The starting design was a 114-residue nanobody modelled against a YolD-like family protein from Bacilli.

Target sequence: MVNDRGTIKWTSIMMPEHIKLLNDMWEELERKEKPILDDQQKLEIGYKLQCAIKDDLTVEVKYFNDGDYLTAKEKLHMIDRQNIRLCDGREIPFDDVLDVYID

Starting nanobody: QVQLVESGGGLVQAGGSLRLSCAASGSLGFVLSRGWYRQAPGKQRELVAAILIADRIEYADSVKGRFTLSRDNAKNTVYLQMNSLKPEDTAVYYCNVRNWNNYWGQGTQVTVSS

Co-folded model of the target and the binder:
């Protein structure tokens, strides 16, 4: 019943422990799949990363992490064969990068 | 579709030299890394040398100072100059191009006899 996103019209049934259980189930159902990037998206991400490392620019990197989309805004330290390494010490696997914004 | 054409492998005596070439056909677009891996019998495939983004070159510790990776952008070709070859360098050498896809050559045998 609570997985239905419609209007909740009953308040006497929603006890605190039931609300927590239903929210936990809802969060599990909201896990995201890793999207498949097309070739144009991949090309644009690559060129943005190349530009950012050469010009020492701050990037906003959207990436996949265990069912969530996360964002990091930081300067690039380096890009190795497998990872993007940010100046704050985070390492993001290149295959998990979803999008990159400069500025 | 990218095709990788390898050449330059063969048999050589220890202390000798070989030069491997890998020409790429088709458009590569963005390239994360480009270079060479090798696999000896009974061992895992390992990095030998790669040109990374921003033209940084990475070498395996076992080949530093002996192998030199270079490229000719006009010919869309990378070269691996292998000097002071040792029997432990014997392996199948694979050309590799990495973007979000992973392209491999067919491999070329390098055999270093003592």
């Amino acid at each position: 019943m609570v997985n239905d996103r419609g209007t909740i019209k009953w308040t006497s049934i929603m006890m605190p422990e039931h609300i927590k259980l239903l929210n936990d189930m809802w969060e599990e159902l909201e896990r995201k799949e890793k999207p498949i990037l097309d070739d144009q998206q991949k090309l644009e991400i690559g060129y943005k990363l190349q530009c950012a490392i050469k010009d020492d620019l701050t990037v906003e990197v959207k990436y996949f992490n265990d069912g969530d989309y996360l964002t990091a805004k930081e300067k690039l330290h380096m890009i190795d064969r497998q990872n993007i390494r940010l100046c704050d010490g985070r390492e993001i696997p290149f295959d998990d990068v979803l999008d990159v914004y400069i500025d | 579709q990218v095709q990788l054409v390898e050449s330059g492998g063969g048999l050589v005596q220890a202390g000798g030299s070989l030069r491997l070439s890998c020409a790429a056909s088709g458009s590569l677009g963005f390239v994360l890394s480009r270079g060479w891996y090798r696999q000896a019998p009974g061992k895992q495939r390992e990095l030998v040398a790669a040109i990374l983004i921003a033209d940084r070159i990475e070498y395996a510790d076992s080949v530093k100072g002996r192998f030199t990776l270079s490229r000719d952008n006009a010919k869309n070709t990378v070269y691996l100059q292998m000097n002071s070859l040792k029997p432990e360098d014997t392996a199948v050498y694979y050309c590799n191009v990495r973007n979000w896809n992973n392209y491999w050559g067919q491999g070329t045998q390098v055999t270093v006899s003592s």

All structures and binding outcomes here were predicted, and none was measured. Residues are numbered sequentially along each chain, not by an antibody scheme.

The nanobody sat across two neighbouring regions. On the target's helices, binder Phe30 and Leu32 (CDR1) and Trp100 (CDR3) gathered around target Phe94, while binder Arg98 paired with target Asp95. Alongside, CDR2 and the framework covered target Met78 to Arg81, a strand running into a loop, with binder Tyr37, Leu47, Leu52 and Glu58 surrounding that arginine. Each mutant was compared with the parent sequence, meaning the best design up to that point.

## Mutant 1: Phe30→Tyr

Binder Phe30, in CDR1, rested against target Gly46 and Phe94. The binder with Phe30→Tyr was a weaker predicted hit than the parent sequence. It could not be placed reliably, perhaps because the added hydroxyl was poorly accommodated on this nonpolar surface.

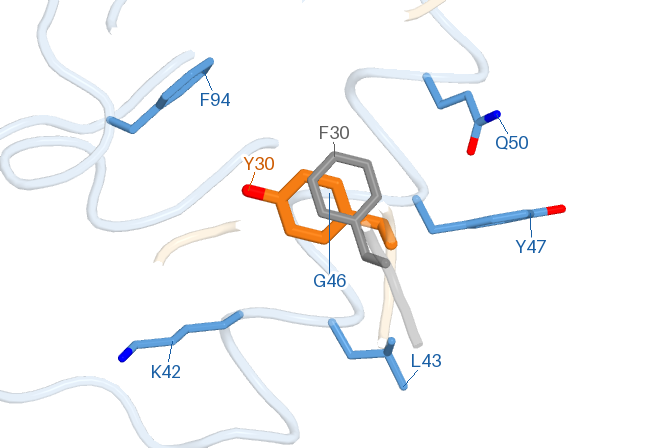
Phe30→Tyr near target Gly46 and Phe94, with the old side chain gray, the new one orange and target residues blue. Throughout, dashed lines are the polar contacts of just the one model drawn; a bond that most other predictions lack is treated as absent in the text.

## Mutant 2: Ser33→Phe, Ile53→Tyr, Glu58→Val

Binder Ser33 grazed target Arg81, Glu58 formed a salt bridge with it, and binder Ile53 lay against target Gln50 and Ile79. In the parent sequence, these mutations appeared unfavorable to predicted binding. No dependable pose emerged. Crowding by the new rings or loss of the charge pair could each have been responsible.

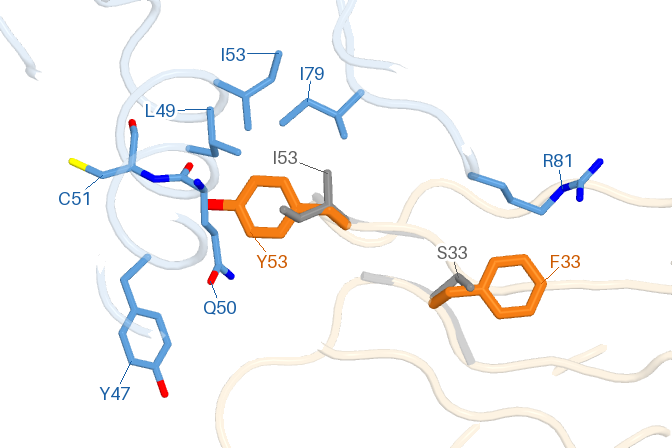
Ile53→Tyr and Ser33→Phe, laid onto the parent pose, near target Gln50, Ile79 and Arg81.

## Mutant 3: Glu58→Gln, Trp100→Glu

Binder Glu58 paired with target Arg81, while Trp100 covered target Lys42, Ile45 and Phe94. Introducing both mutations decreased predicted affinity and left the binding mode uncertain. The pair neutralized a salt-bridge partner and replaced a broad ring with a charge, and either could have been costly.

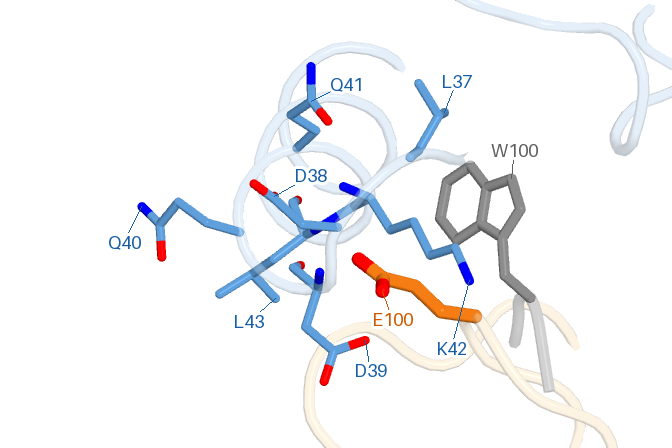
Trp100→Glu, laid onto the parent pose, near target Leu37 to Leu43.

## Mutant 4: Phe30→Ile, Ile53→Phe

Binder Phe30 contacted target Gly46 and Phe94, and binder Ile53 contacted target Gln50 and Ile79. The double mutant was a weaker predicted hit than the parent sequence, with no trustworthy pose. Both positions remained hydrophobic, suggesting that shape mattered at one or both.

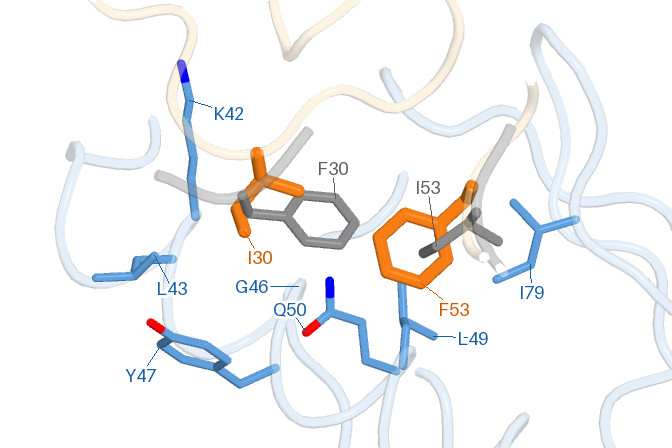
Ile53→Phe and Phe30→Ile near target Gly46, Gln50 and Ile79.

## Mutant 5: Leu32→Glu

Binder Leu32, in CDR1, leaned on target Phe94. Leu32→Glu seemed unfavorable to predicted binding, and the complex was not modelled with confidence. A carboxylate is costly to remove from water and was probably a poor neighbour for the phenyl ring.

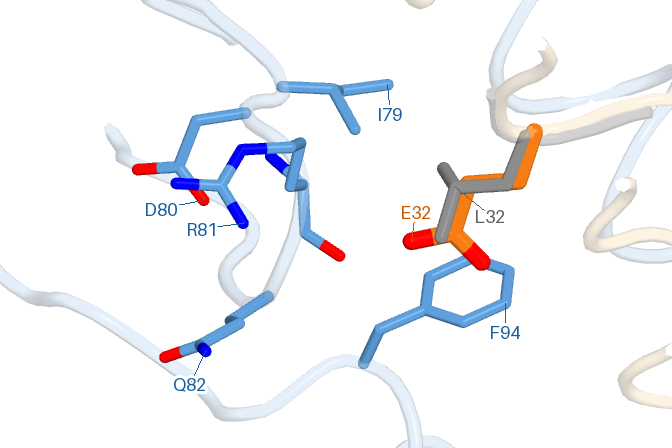
Leu32→Glu, laid onto the parent pose, near target Arg81 and Phe94.

## Mutant 6: Ala54→Asn, Arg98→Asn, Trp100→Ile

Binder Ala54 brushed the target's Ile53, Arg98 paired with target Asp95, and Trp100 lay over target Lys42, Ile45 and Phe94. Introducing the three mutations lowered predicted affinity. No reliable placement was found. Isoleucine offers less surface than tryptophan, but its effect could not be separated from the other changes.

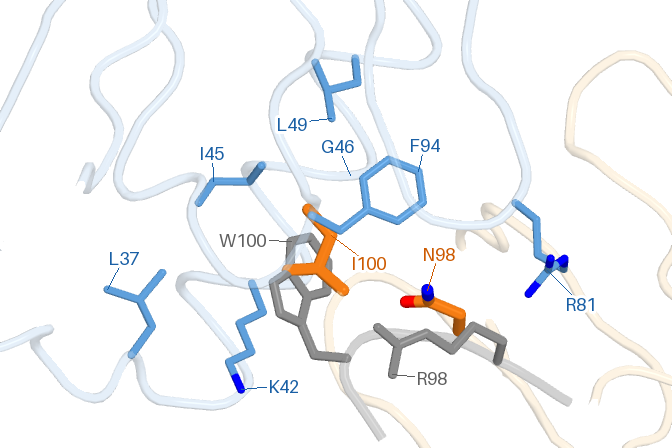
Trp100→Ile and Arg98→Asn near target Lys42, Ile45 and Phe94.

## Mutant 7: Ile53→Val

Binder Ile53, in CDR2, sat between target Gln50 on a helix and Ile79 on a strand. The binder with Ile53→Val was a much stronger predicted hit and became the parent sequence. Val53 kept the Ile79 contact but no longer pressed against Gln50. The contacts alone did not explain so large a gain, though a smaller branched side chain may have let the loop settle more comfortably.

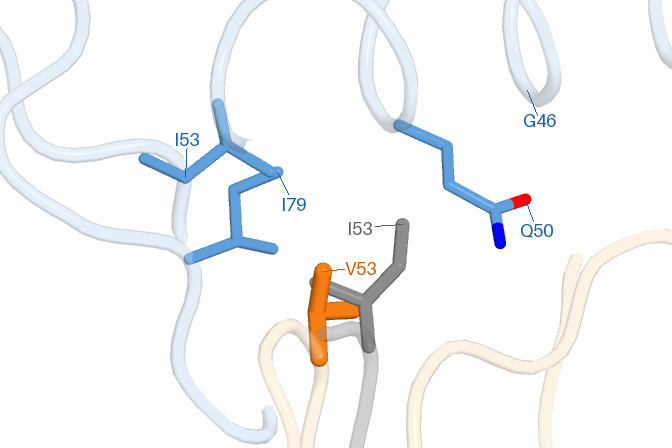
Binder Ile53→Val near target Gln50, Ile53 and Ile79.

## Mutant 8: Arg56→Trp, Glu58→Asp, Trp100→Ala

Binder Arg56 lay along target Met78, Glu58 paired with target Arg81, and Trp100 covered the target's helical patch. In the parent sequence, this combination appeared strongly unfavorable to predicted binding. The pose became uncertain. Added bulk at 56, a shorter acid at 58 and removal of the ring at 100 were all plausible causes.

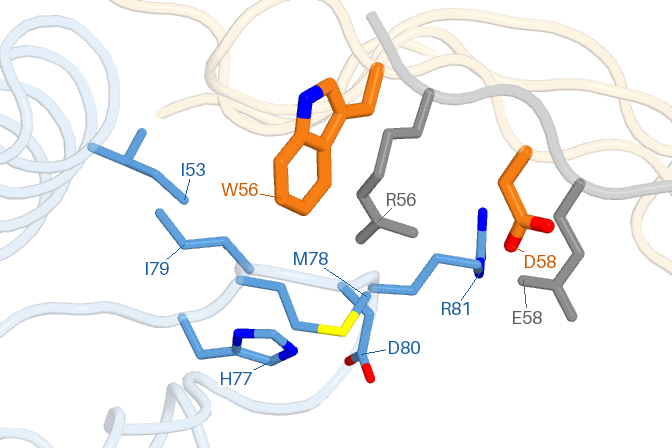
Arg56→Trp and Glu58→Asp near target Met78, Asp80 and Arg81.

## Mutant 9: Asn99→Gln

Binder Asn99, in CDR3, made only glancing contact with target Phe94. Introducing Asn99→Gln sharply decreased predicted affinity. Gln99 had no persistent target contact, binder Phe30 lost target Phe94, and binder Leu32 lost a contact with target Arg81. Asn99 may therefore have helped to position the neighbouring CDR1 loop.

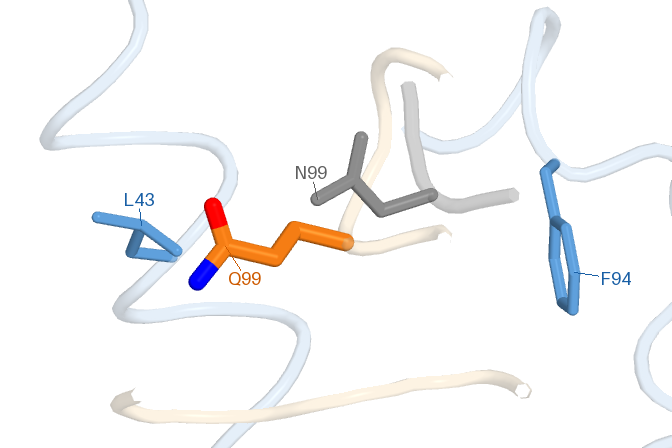
Asn99→Gln near target Leu43 and Phe94.

## Mutant 10: Gly29→Pro, Arg56→Glu

Binder Gly29, in CDR1, had no lasting target contact, whereas Arg56 rested on target Met78. The binder with both mutations was a stronger predicted hit and was carried forward. Pro29 lightly touched target Leu43, and Glu56 made no consistent contact. Elsewhere, binder Ala50 met target Arg81, and binder Arg98 hydrogen-bonded to that residue's backbone. The benefit may have come indirectly, from closer seating around this loop.

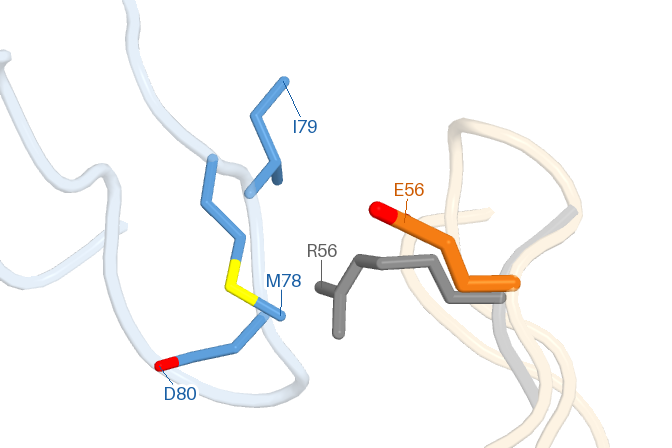
Arg56→Glu near target Met78, Ile79 and Asp80.

## Mutant 11: Leu32→Phe, Ala50→Glu

Binder Leu32 touched target Arg81 and Phe94, and binder Ala50 also lay against Arg81. Together, the mutations seemed highly unfavorable to predicted binding, and no credible pose was obtained. Although glutamate complements arginine in charge, both replacements added bulk and may have overfilled the space around it.

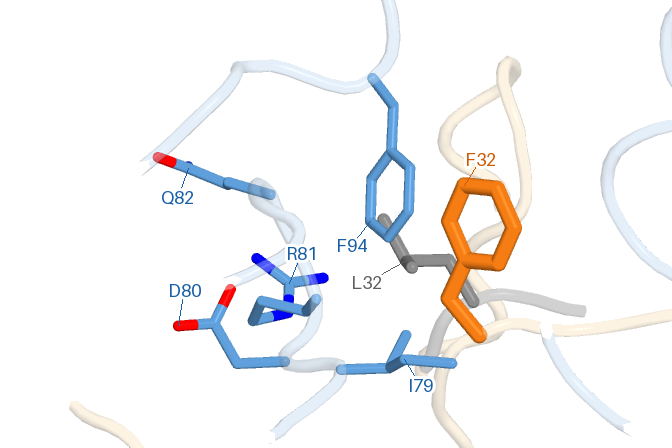
Leu32→Phe near target Arg81 and Phe94.

## Mutant 12: Glu56→Arg

Binder Glu56 had no stable partner on the target. Introducing Glu56→Arg decreased predicted affinity, so the parent sequence was retained. Arg56 regained contact with target Met78 but formed no salt bridge. Glutamate was thus preferred in this background, for reasons the contacts did not reveal.

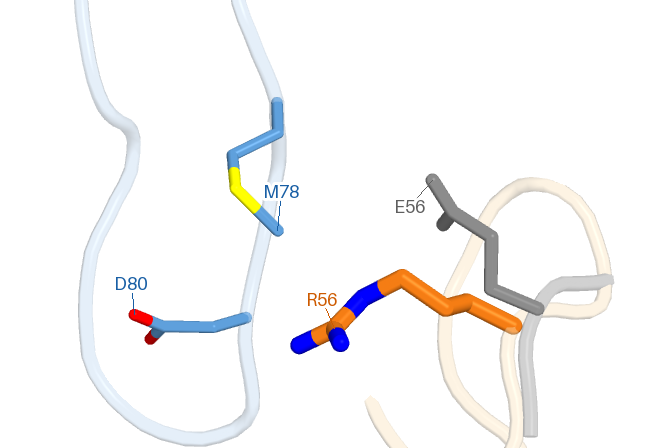
Glu56→Arg near target Met78 and Asp80.

## Mutant 13: Phe30→Leu, Leu32→Phe, Arg98→Pro

Binder Phe30 contacted target Gly46, Gln50 and Phe94, and Leu32 contacted target Arg81 and Phe94. Binder Arg98 bonded to target Asp95 and the Arg81 backbone. The triple mutant was a much weaker predicted hit than the parent sequence.

The pose shifted: Leu30 made a backbone hydrogen bond to target Gln50, Phe32 moved onto target Gly46, and Pro98 met target Arg81. Binder Val2 and Pro29 gained helix contacts, but binder Leu47, Ala50 and Leu52 lost contacts with target Asp80 or Arg81. The new helix contacts apparently did not compensate for the loosened hold on the loop.

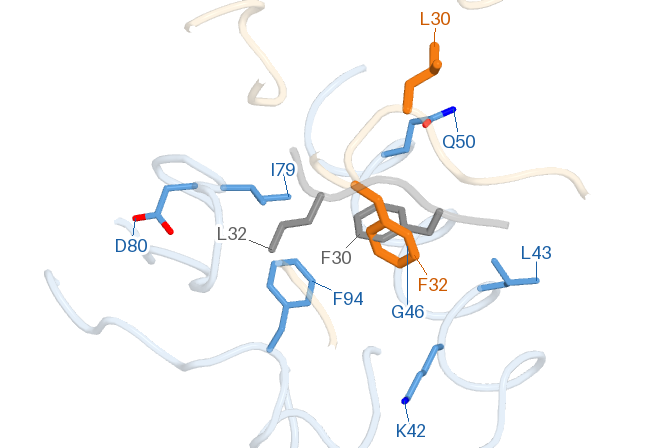
Leu32→Phe and Phe30→Leu near target Gly46, Gln50 and Phe94.

## Mutant 14: Glu56→Arg, Arg98→Tyr, Asn101→Asp

Binder Glu56 and Asn101 lacked regular target contacts, while Arg98 engaged target Asp95 and the Arg81 backbone. This combination appeared favorable to predicted binding and became the parent sequence.

Arg56 now lay on target Met78, hydrogen-bonded to the Ile79 backbone and formed a salt bridge with Asp80. Tyr98 rested on target Phe94, and Asp101 paired with target Lys42. Binder Pro29 gained target Asp39 and Lys42, binder Phe30 exchanged target Phe94 for Tyr47, and binder Leu32 and Ala50 lost target Arg81. Because Glu56→Arg alone had been unfavorable, the gain probably depended on one or both CDR3 mutations, which may also have let Arg56 reach its new partners.

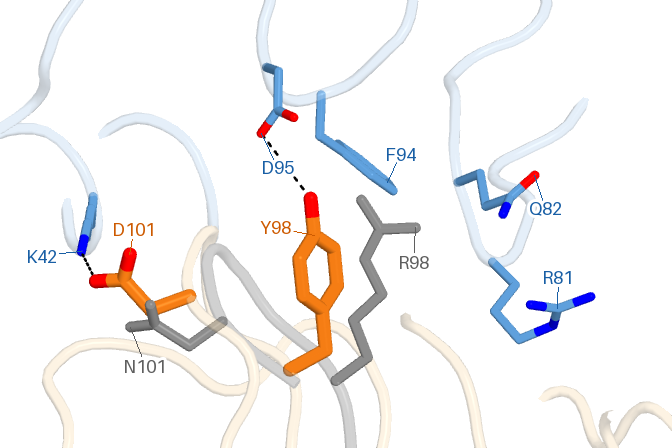
Arg98→Tyr and Asn101→Asp near target Lys42, Phe94 and Asp95.

## Mutant 15: Pro29→Gly

Binder Pro29 lay against target Asp39, Lys42 and Leu43. Introducing Pro29→Gly increased predicted affinity, and the mutation was kept. Gly29 only skimmed Leu43, but binder Phe30 gained contact with it, while binder Trp100 lost packing against target Leu37 and Phe94. A more flexible backbone may have allowed Phe30 to fit the helix better.

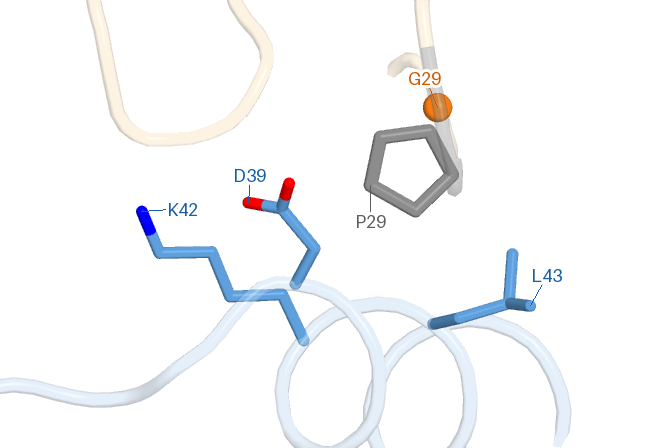
Pro29→Gly near target Asp39, Lys42 and Leu43.

## Mutant 16: Leu32→Asn, Tyr98→Arg, Asp101→Asn

Binder Leu32 rested on target Phe94, Tyr98 by now only grazed target Arg81, Phe94 and Asp95, and Asp101 paired with target Lys42. The binder with these mutations was a far weaker predicted hit than the parent sequence and had no convincing pose. Losing the nonpolar contact, the tyrosine ring or the salt bridge could each have contributed.

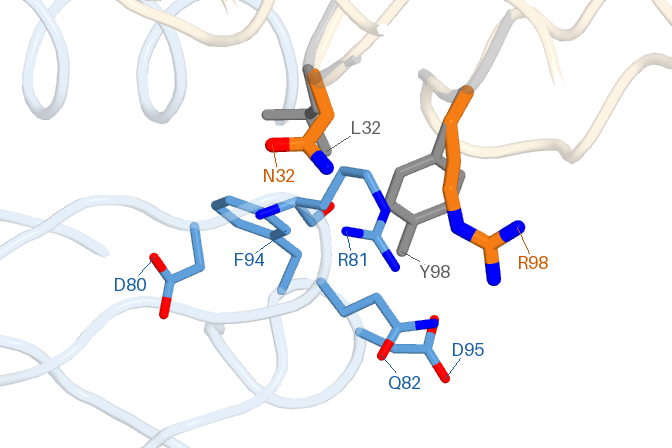
Tyr98→Arg and Leu32→Asn, laid onto the parent pose, near target Arg81, Phe94 and Asp95.

## The final design and the target's preferences

Mutant 15 was the best design overall, with a confidently modelled interface and far better predicted binding than the start. Its net mutations were Ile53→Val, Arg98→Tyr and Asn101→Asp.

Final nanobody: QVQLVESGGGLVQAGGSLRLSCAASGSLGFVLSRGWYRQAPGKQRELVAAILVADRIEYADSVKGRFTLSRDNAKNTVYLQMNSLKPEDTAVYYCNVYNWDNYWGQGTQVTVSS

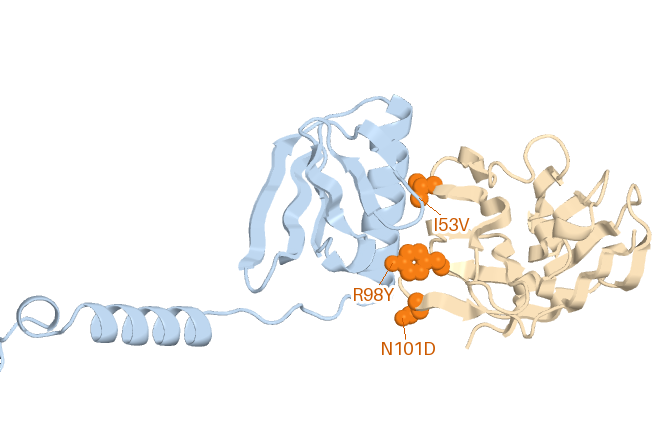
The whole final complex, with the target pale blue, the binder pale orange and side chains that differ from the start as orange spheres.

On the target's helices, the predictions favored nonpolar cover with an acid alongside. Binder Phe30 lay across target Leu43, Gly46, Tyr47 and Gln50, preceded by a flexible Gly29, and binder Leu32 met target Phe94. Binder Trp100 covered target Lys42 and Ile45 and hydrogen-bonded to the Phe94 backbone, while binder Asp101 paired with Lys42. Asp101 was only tested together with Tyr98, so their separate value remained unknown.

Toward the strand and loop, the predictions favored small side chains and complementary charges. Binder Val53 fitted against target Gln50 and Ile79, with Ala54 against target Lys54. Target Arg81 received a salt bridge from binder Glu58, a hydrogen bond from Tyr37 and nonpolar contacts from Leu47 and Leu52. Binder Arg56 engaged target Met78 to Asp80 in the final design, although glutamate had been preferred before CDR3 changed.

The predictions most directly disfavored tyrosine at binder position 30, glutamate at 32 and glutamine at 99. Aromatic rings at 32 or 53 and replacements of Glu58 or Trp100 also appeared best avoided, although these were tested only alongside other mutations.